A tyrosine flanked by arginines stands out on one helix of our target, the LPS-assembly lipoprotein from Rhodobacterales. Our binder is a 63-residue minibinder that lays two helices against this region.

Target: MWSSDRPTRRGALGLVLAVGGCGFRPLYAPDAGGGALHGQVRLEGVEGREGYYFRRALRRRLGDPASDAAYTLTVALTFSERGLAITPTDDITRVDVTGEARYALTPHGAETPTTQGVARSVSAYNTLANPYATRVAADDAARRIAEDLATRVFLRIAAAA

Starting binder: QYHFEWPYEFSDEEREEVFDILVEIKMNLIDILDFFAKKGAPESDMEAVNEMIEIVSAMLDGL

All the structures and binding outcomes here come from computation, and none is measured. Each variant is compared with the working design, the best so far, and its swaps carry forward only if it improves on that design. Swaps always name binder residues.

## Variant 1

Problem: Met27, on the binder's first helix, rests against target Tyr132 and Arg135. Does Met27Tyr cost us anything in binding?

Solution: No, it gains predicted binding and joins the working design. Tyr27 keeps the same partners, the pose shifts, and binder Glu24 gains a hydrogen bond to Tyr132. A flat ring probably packs better than methionine against tyrosine and arginine.

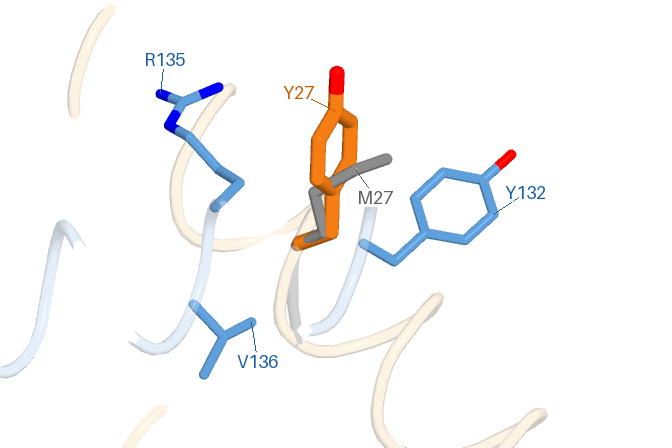
Met27Tyr beside target Tyr132 and Arg135, with the old side chain gray, the new one orange and target residues blue. Here and below, any dashes link polar atoms that lie close in one sampled model; only those that persist from model to model count as bonds in the text.

## Variant 2

Problem: Binder Lys26 touches target Val136 and forms a salt bridge with Asp140, while second-helix Glu54 pairs with target Arg56. If Lys26Trp+Glu54Gln were the only difference, would binding remain the same?

Solution: No, predicted binding would fall sharply. The variant has no reliable pose. Lost charge pairing or tryptophan's bulk may be responsible, but we cannot separate the swaps.

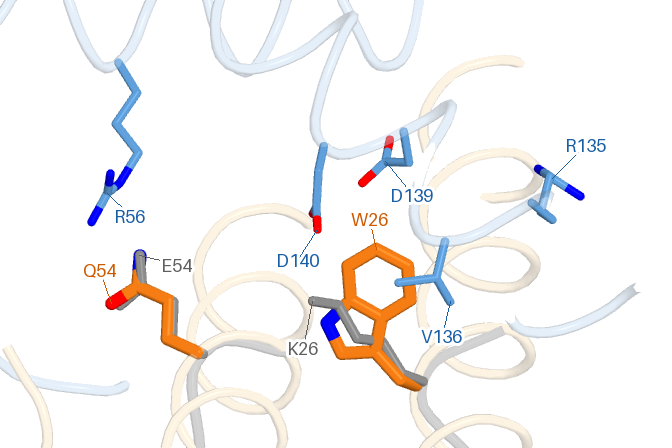
Lys26Trp+Glu54Gln laid onto the earlier pose, near target Arg56, Val136 and Asp140.

## Variant 3

Problem: Ile30, on the binder's first helix, nestles among target Arg49, Val136 and Asp139. Does Ile30Arg weaken or strengthen the association?

Solution: It greatly weakens the predicted association, leaving the binder's placement uncertain. A long, positive side chain probably fits poorly in this space beside Arg49.

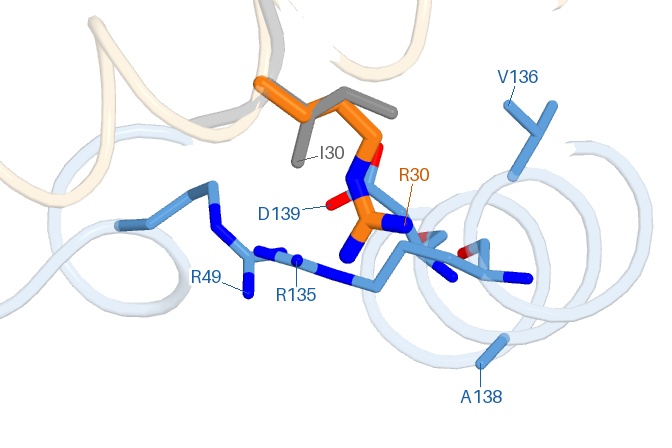
Ile30Arg laid onto the earlier pose, among target Arg49, Val136 and Asp139.

## Variant 4

Problem: Binder Glu24 lies against target Tyr132 and hydrogen-bonds to it, while second-helix Ile55 touches the target's Phe24. Is complex formation favoured or disfavoured by Glu24Ile+Ile55Met?

Solution: Disfavoured, in the prediction. Both new residues keep their neighbours, but the pose shifts and the hydrogen bond disappears. That loss may contribute, though either swap could be responsible.

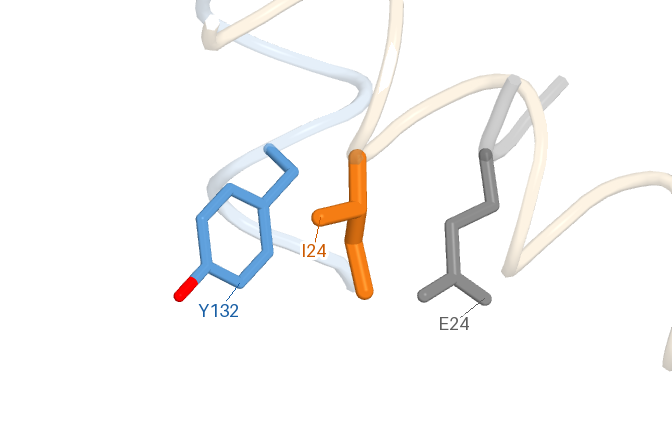
Glu24Ile beside target Tyr132.

## Variant 5

Problem: First-helix Asp20 only grazes target Asn130, and second-helix Asn50 leans on target Tyr52. Consider Asp20Asn+Asn50Phe. Does it raise, lower or preserve binding?

Solution: It raises predicted binding, and both swaps join the working design. In a shifted pose, Asn20 hydrogen-bonds to Asn130, and Phe50 meets target Tyr52, Tyr53, Arg56 and Arg143. Binder Glu54 moves its salt bridge from Arg56 to Arg143. The ring plausibly fills space that asparagine leaves open, but the credit belongs to the pair.

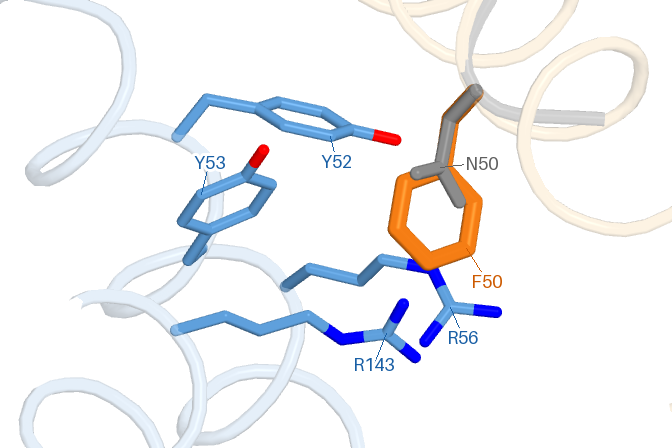
Asn50Phe among target Tyr52, Tyr53, Arg56 and Arg143.

## Variant 6

Problem: Binder Tyr27 sits against target Tyr132 and Arg135. Does Tyr27Phe, which removes its hydroxyl, cost us anything?

Solution: No cost; predicted binding holds. Phe27 touches the same residues, suggesting that the ring matters more than the hydroxyl. The working design keeps Tyr27.

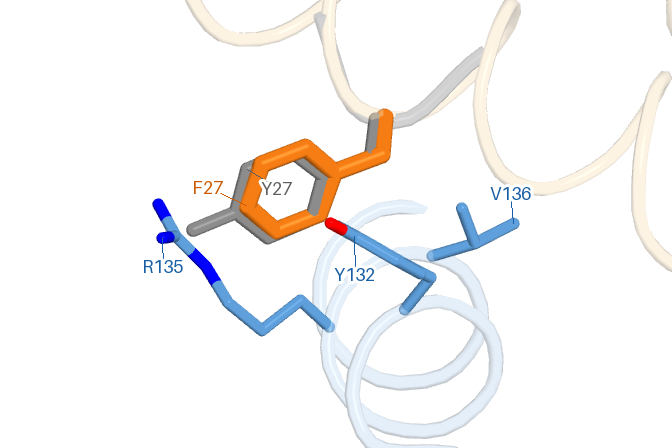
Tyr27Phe beside target Tyr132, Arg135 and Val136.

## Variant 7

Problem: Binder Tyr27 contacts target Tyr132 and Arg135, while binder Phe50 contacts target Tyr52, Tyr53, Arg56 and Arg143. With Tyr27Ile+Phe50Tyr as the only difference, would binding remain the same?

Solution: No, it is predicted to decrease. Ile27 adds target Val136, but the pose shifts and binder Ile30 loses that contact. Tyr50 and binder Glu54 both part from Arg143, although binder Leu33 gains Tyr52. Losing the ring at 27 or accommodating a hydroxyl at 50 could explain the decline.

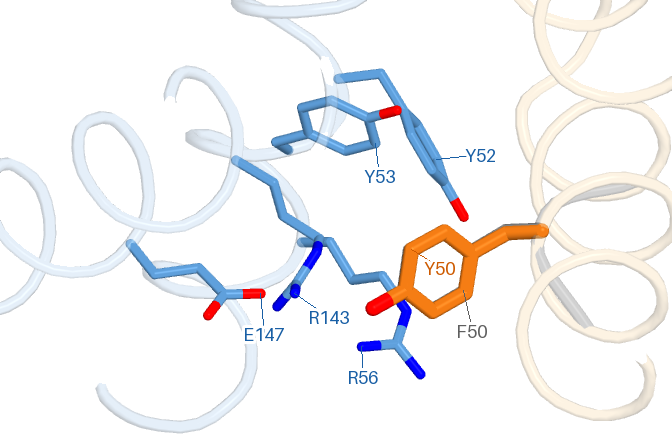
Phe50Tyr among target Tyr52, Tyr53, Arg56 and Arg143.

## Variant 8

Problem: First-helix Glu24 now simply rests on target Tyr132. Does Glu24Gln weaken or strengthen the association?

Solution: It does neither in the model. The similarly shaped Gln24 keeps that contact, so the negative charge seems dispensable. Glu24 stays.

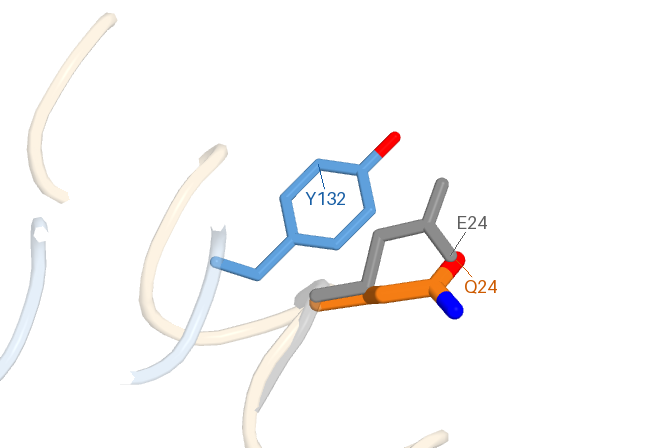
Glu24Gln next to target Tyr132.

## Variant 9

Problem: Glu47, on the binder's second helix, has a hydrogen bond to target Tyr52 and a salt bridge with Arg56. Is complex formation favoured or disfavoured by Glu47Val?

Solution: Neither; predicted formation is about the same. Val47 loses those interactions and only brushes Tyr52. Perhaps competition from water leaves them worth little.

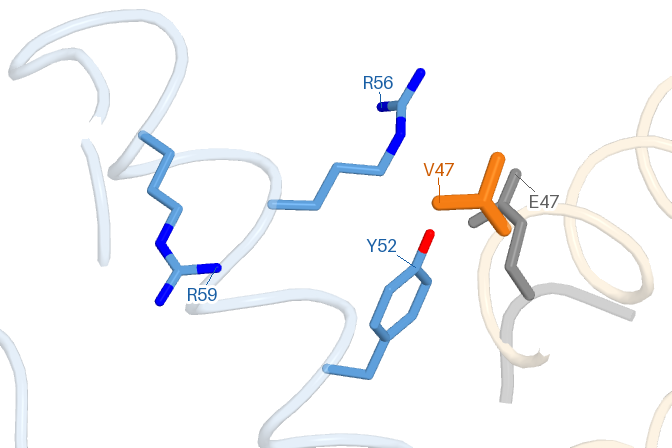
Glu47Val near target Tyr52, Arg56 and Arg59.

## Variant 10

Problem: Binder Ile30 still sits among target Arg49, Val136 and Asp139. Does Ile30Trp make the binder stickier?

Solution: No, it is predicted to be far less sticky. Trp30 makes a backbone hydrogen bond with Arg49 and newly reaches target Tyr53, Asp140 and Arg143. However, it leaves Val136, and binder Asp34 loses its salt bridge with Arg49. Like arginine, tryptophan is probably too large here, however many neighbours it touches.

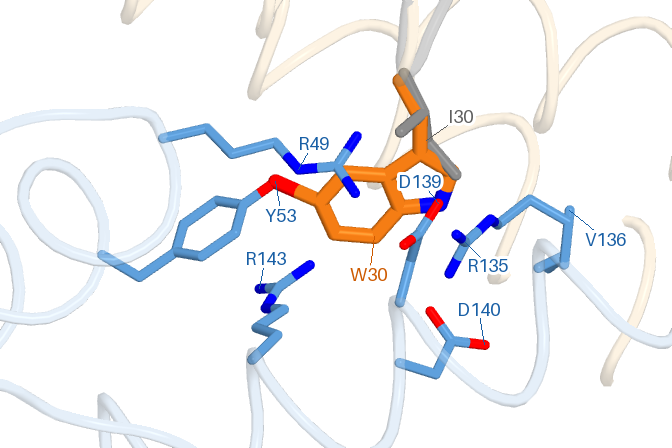
Ile30Trp among target Arg49, Tyr53, Val136, Asp139, Asp140 and Arg143.

## Variant 11

Problem: Binder Phe50 lies against target Tyr52, Tyr53, Arg56 and Arg143. Does Phe50Met cost us any binding?

Solution: No cost; computed binding holds. Met50 keeps all but Arg143, binder Glu54 switches back to Arg56, and binder Leu33 gains Tyr52. A flexible hydrophobic chain apparently can stand in for the ring. The working design keeps Phe50.

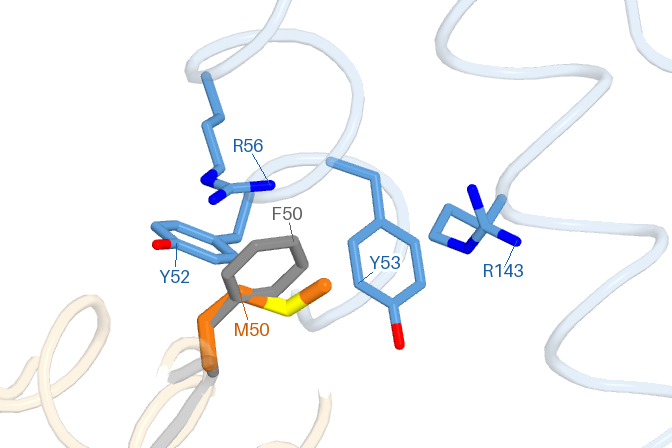
Phe50Met among target Tyr52, Tyr53, Arg56 and Arg143.

## Variant 12

Problem: First-helix Asp34 rests on target Arg49 and forms salt bridges with it and Arg135. If Asp34Trp were the only difference, would binding remain the same?

Solution: No, modelled binding would drop steeply. Trp34 still touches Arg49, and binder Leu33 gains target Tyr52, but the salt bridges vanish. A small acid likely suits these arginines much better than a bulky neutral ring.

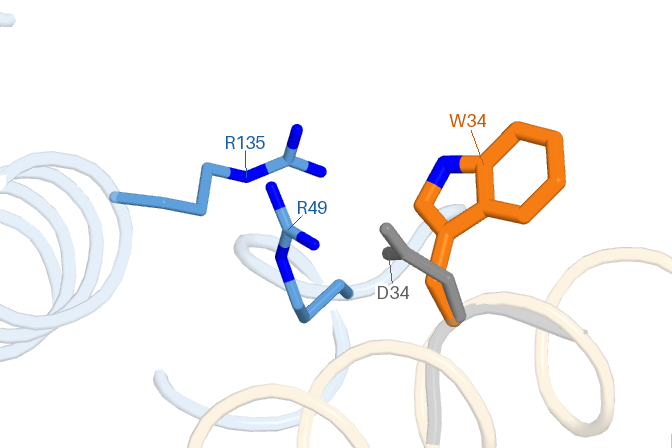
Asp34Trp beside target Arg49 and Arg135.

## Variant 13

Problem: Binder Glu24 leans on target Tyr132. Does reversing its charge with Glu24Lys weaken or strengthen the association?

Solution: It strengthens the predicted association, and Lys24 joins the working design. It still touches Tyr132, while binder Val23 gains target Val136 and binder Leu33 gains target Tyr52. Since neutral glutamine makes little difference, a positive charge near the aromatic ring may help, though the contacts do not establish this.

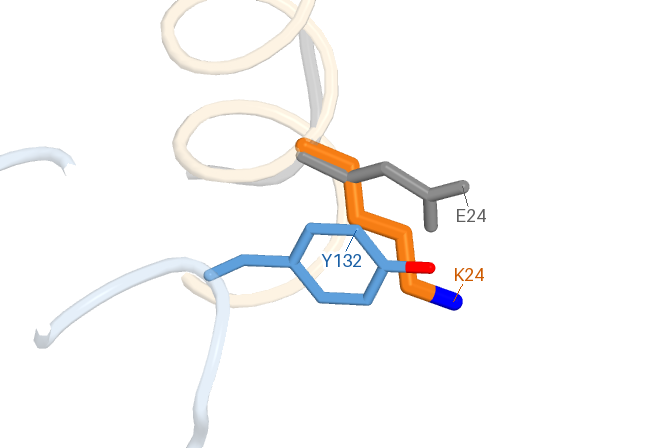
Glu24Lys beside target Tyr132.

## Variant 14

Problem: Phe4, in a binder loop, has no lasting contact with the target, while first-helix Asp31 forms a salt bridge with target Arg135. Is complex formation favoured or disfavoured by Phe4Val+Asp31Met?

Solution: Neither; computed formation is essentially unaffected. Neither new residue engages the target consistently. The bridge appears expendable, and neither swap carries forward.

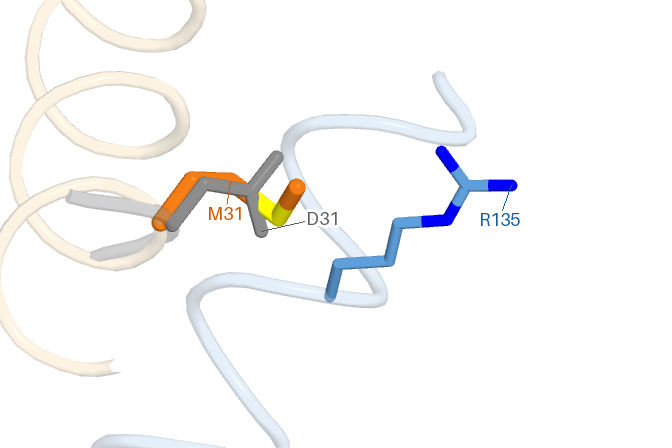
Asp31Met near target Arg135.

## Variant 15

Problem: First-helix Val23 fits against target Tyr132, Ala133 and Val136. Consider Val23Ile. Does it raise, lower or preserve binding?

Solution: It preserves predicted binding. Ile23 has the same neighbours, so the extra carbon seems to fit without adding useful packing.

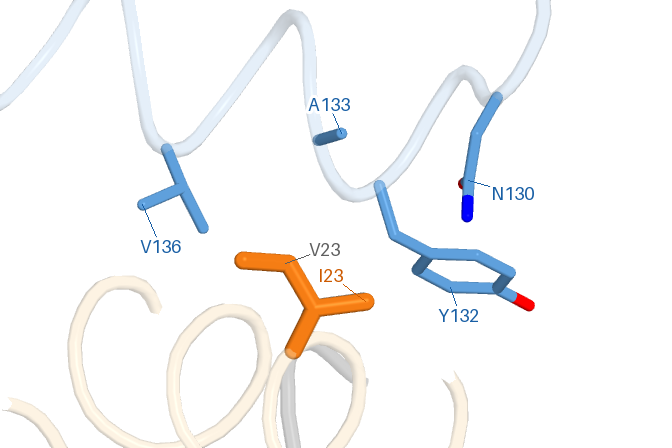
Val23Ile among target Tyr132, Ala133 and Val136.

## Variant 16

Problem: Glu51, on the binder's second helix, just reaches target Arg56. Does Glu51Asp make the binder stickier?

Solution: No, it is predicted to be about equally sticky. The shorter Asp51 makes no persistent contact, suggesting that the original touch contributes little.

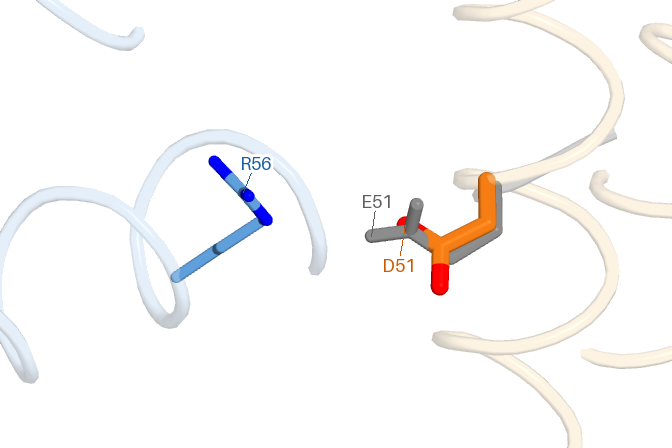
Glu51Asp near target Arg56.

## Variant 17

Problem: Binder Glu51 still skims target Arg56. Does removing its charge with Glu51Gln cost us anything?

Solution: No cost; predicted binding holds. Gln51 touches Arg56 just as lightly, which fits a position at the edge of the interface.

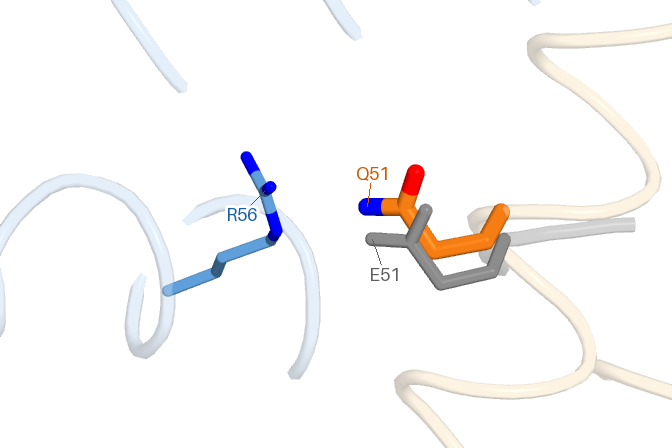
Glu51Gln near target Arg56.

## What this target wants

The best design is variant 13, carrying Asp20Asn+Glu24Lys+Met27Tyr+Asn50Phe. It is predicted to bind far better than the starting binder, and its interface is modelled with confidence.

Final binder: QYHFEWPYEFSDEEREEVFNILVKIKYNLIDILDFFAKKGAPESDMEAVFEMIEIVSAMLDGL

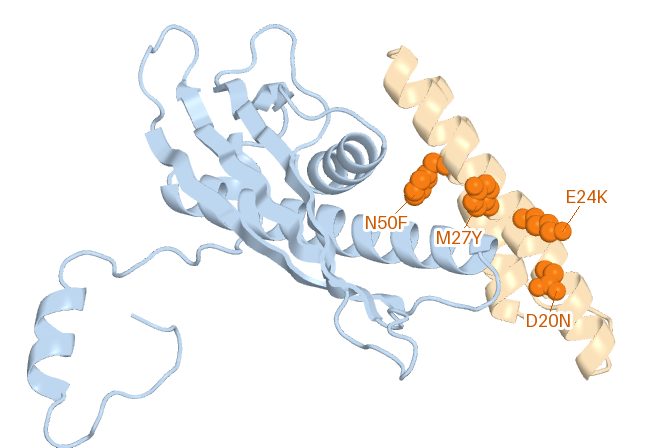
The final complex, with the target pale blue, the binder pale orange and side chains that differ from the start as orange spheres.

On the binder's first helix, the predictions favour an aromatic ring at 27 against target Tyr132 and Arg135, with lysine at 24 and valine or isoleucine at 23. They favour compact, hydrophobic Ile30 beside target Val136, and small, acidic Asp34 paired with target Arg49.

On the second helix, they favour a sizeable hydrophobic residue at 50, phenylalanine or methionine, against target Tyr52, Tyr53 and Arg56. Phenylalanine's gain is seen only together with binder Asn20, which hydrogen-bonds to target Asn130.

The predictions argue against arginine or tryptophan at 30, tryptophan at 34, and Lys26Trp+Glu54Gln, which removes the charges that pair with target Asp140 and Arg143 in the final design. Glu24Ile+Ile55Met and Tyr27Ile+Phe50Tyr also lower predicted binding, less severely. Binder positions 4, 31, 47 and 51 tolerate the swaps tried, so a salt bridge in a model does not by itself show that a position carries the interface.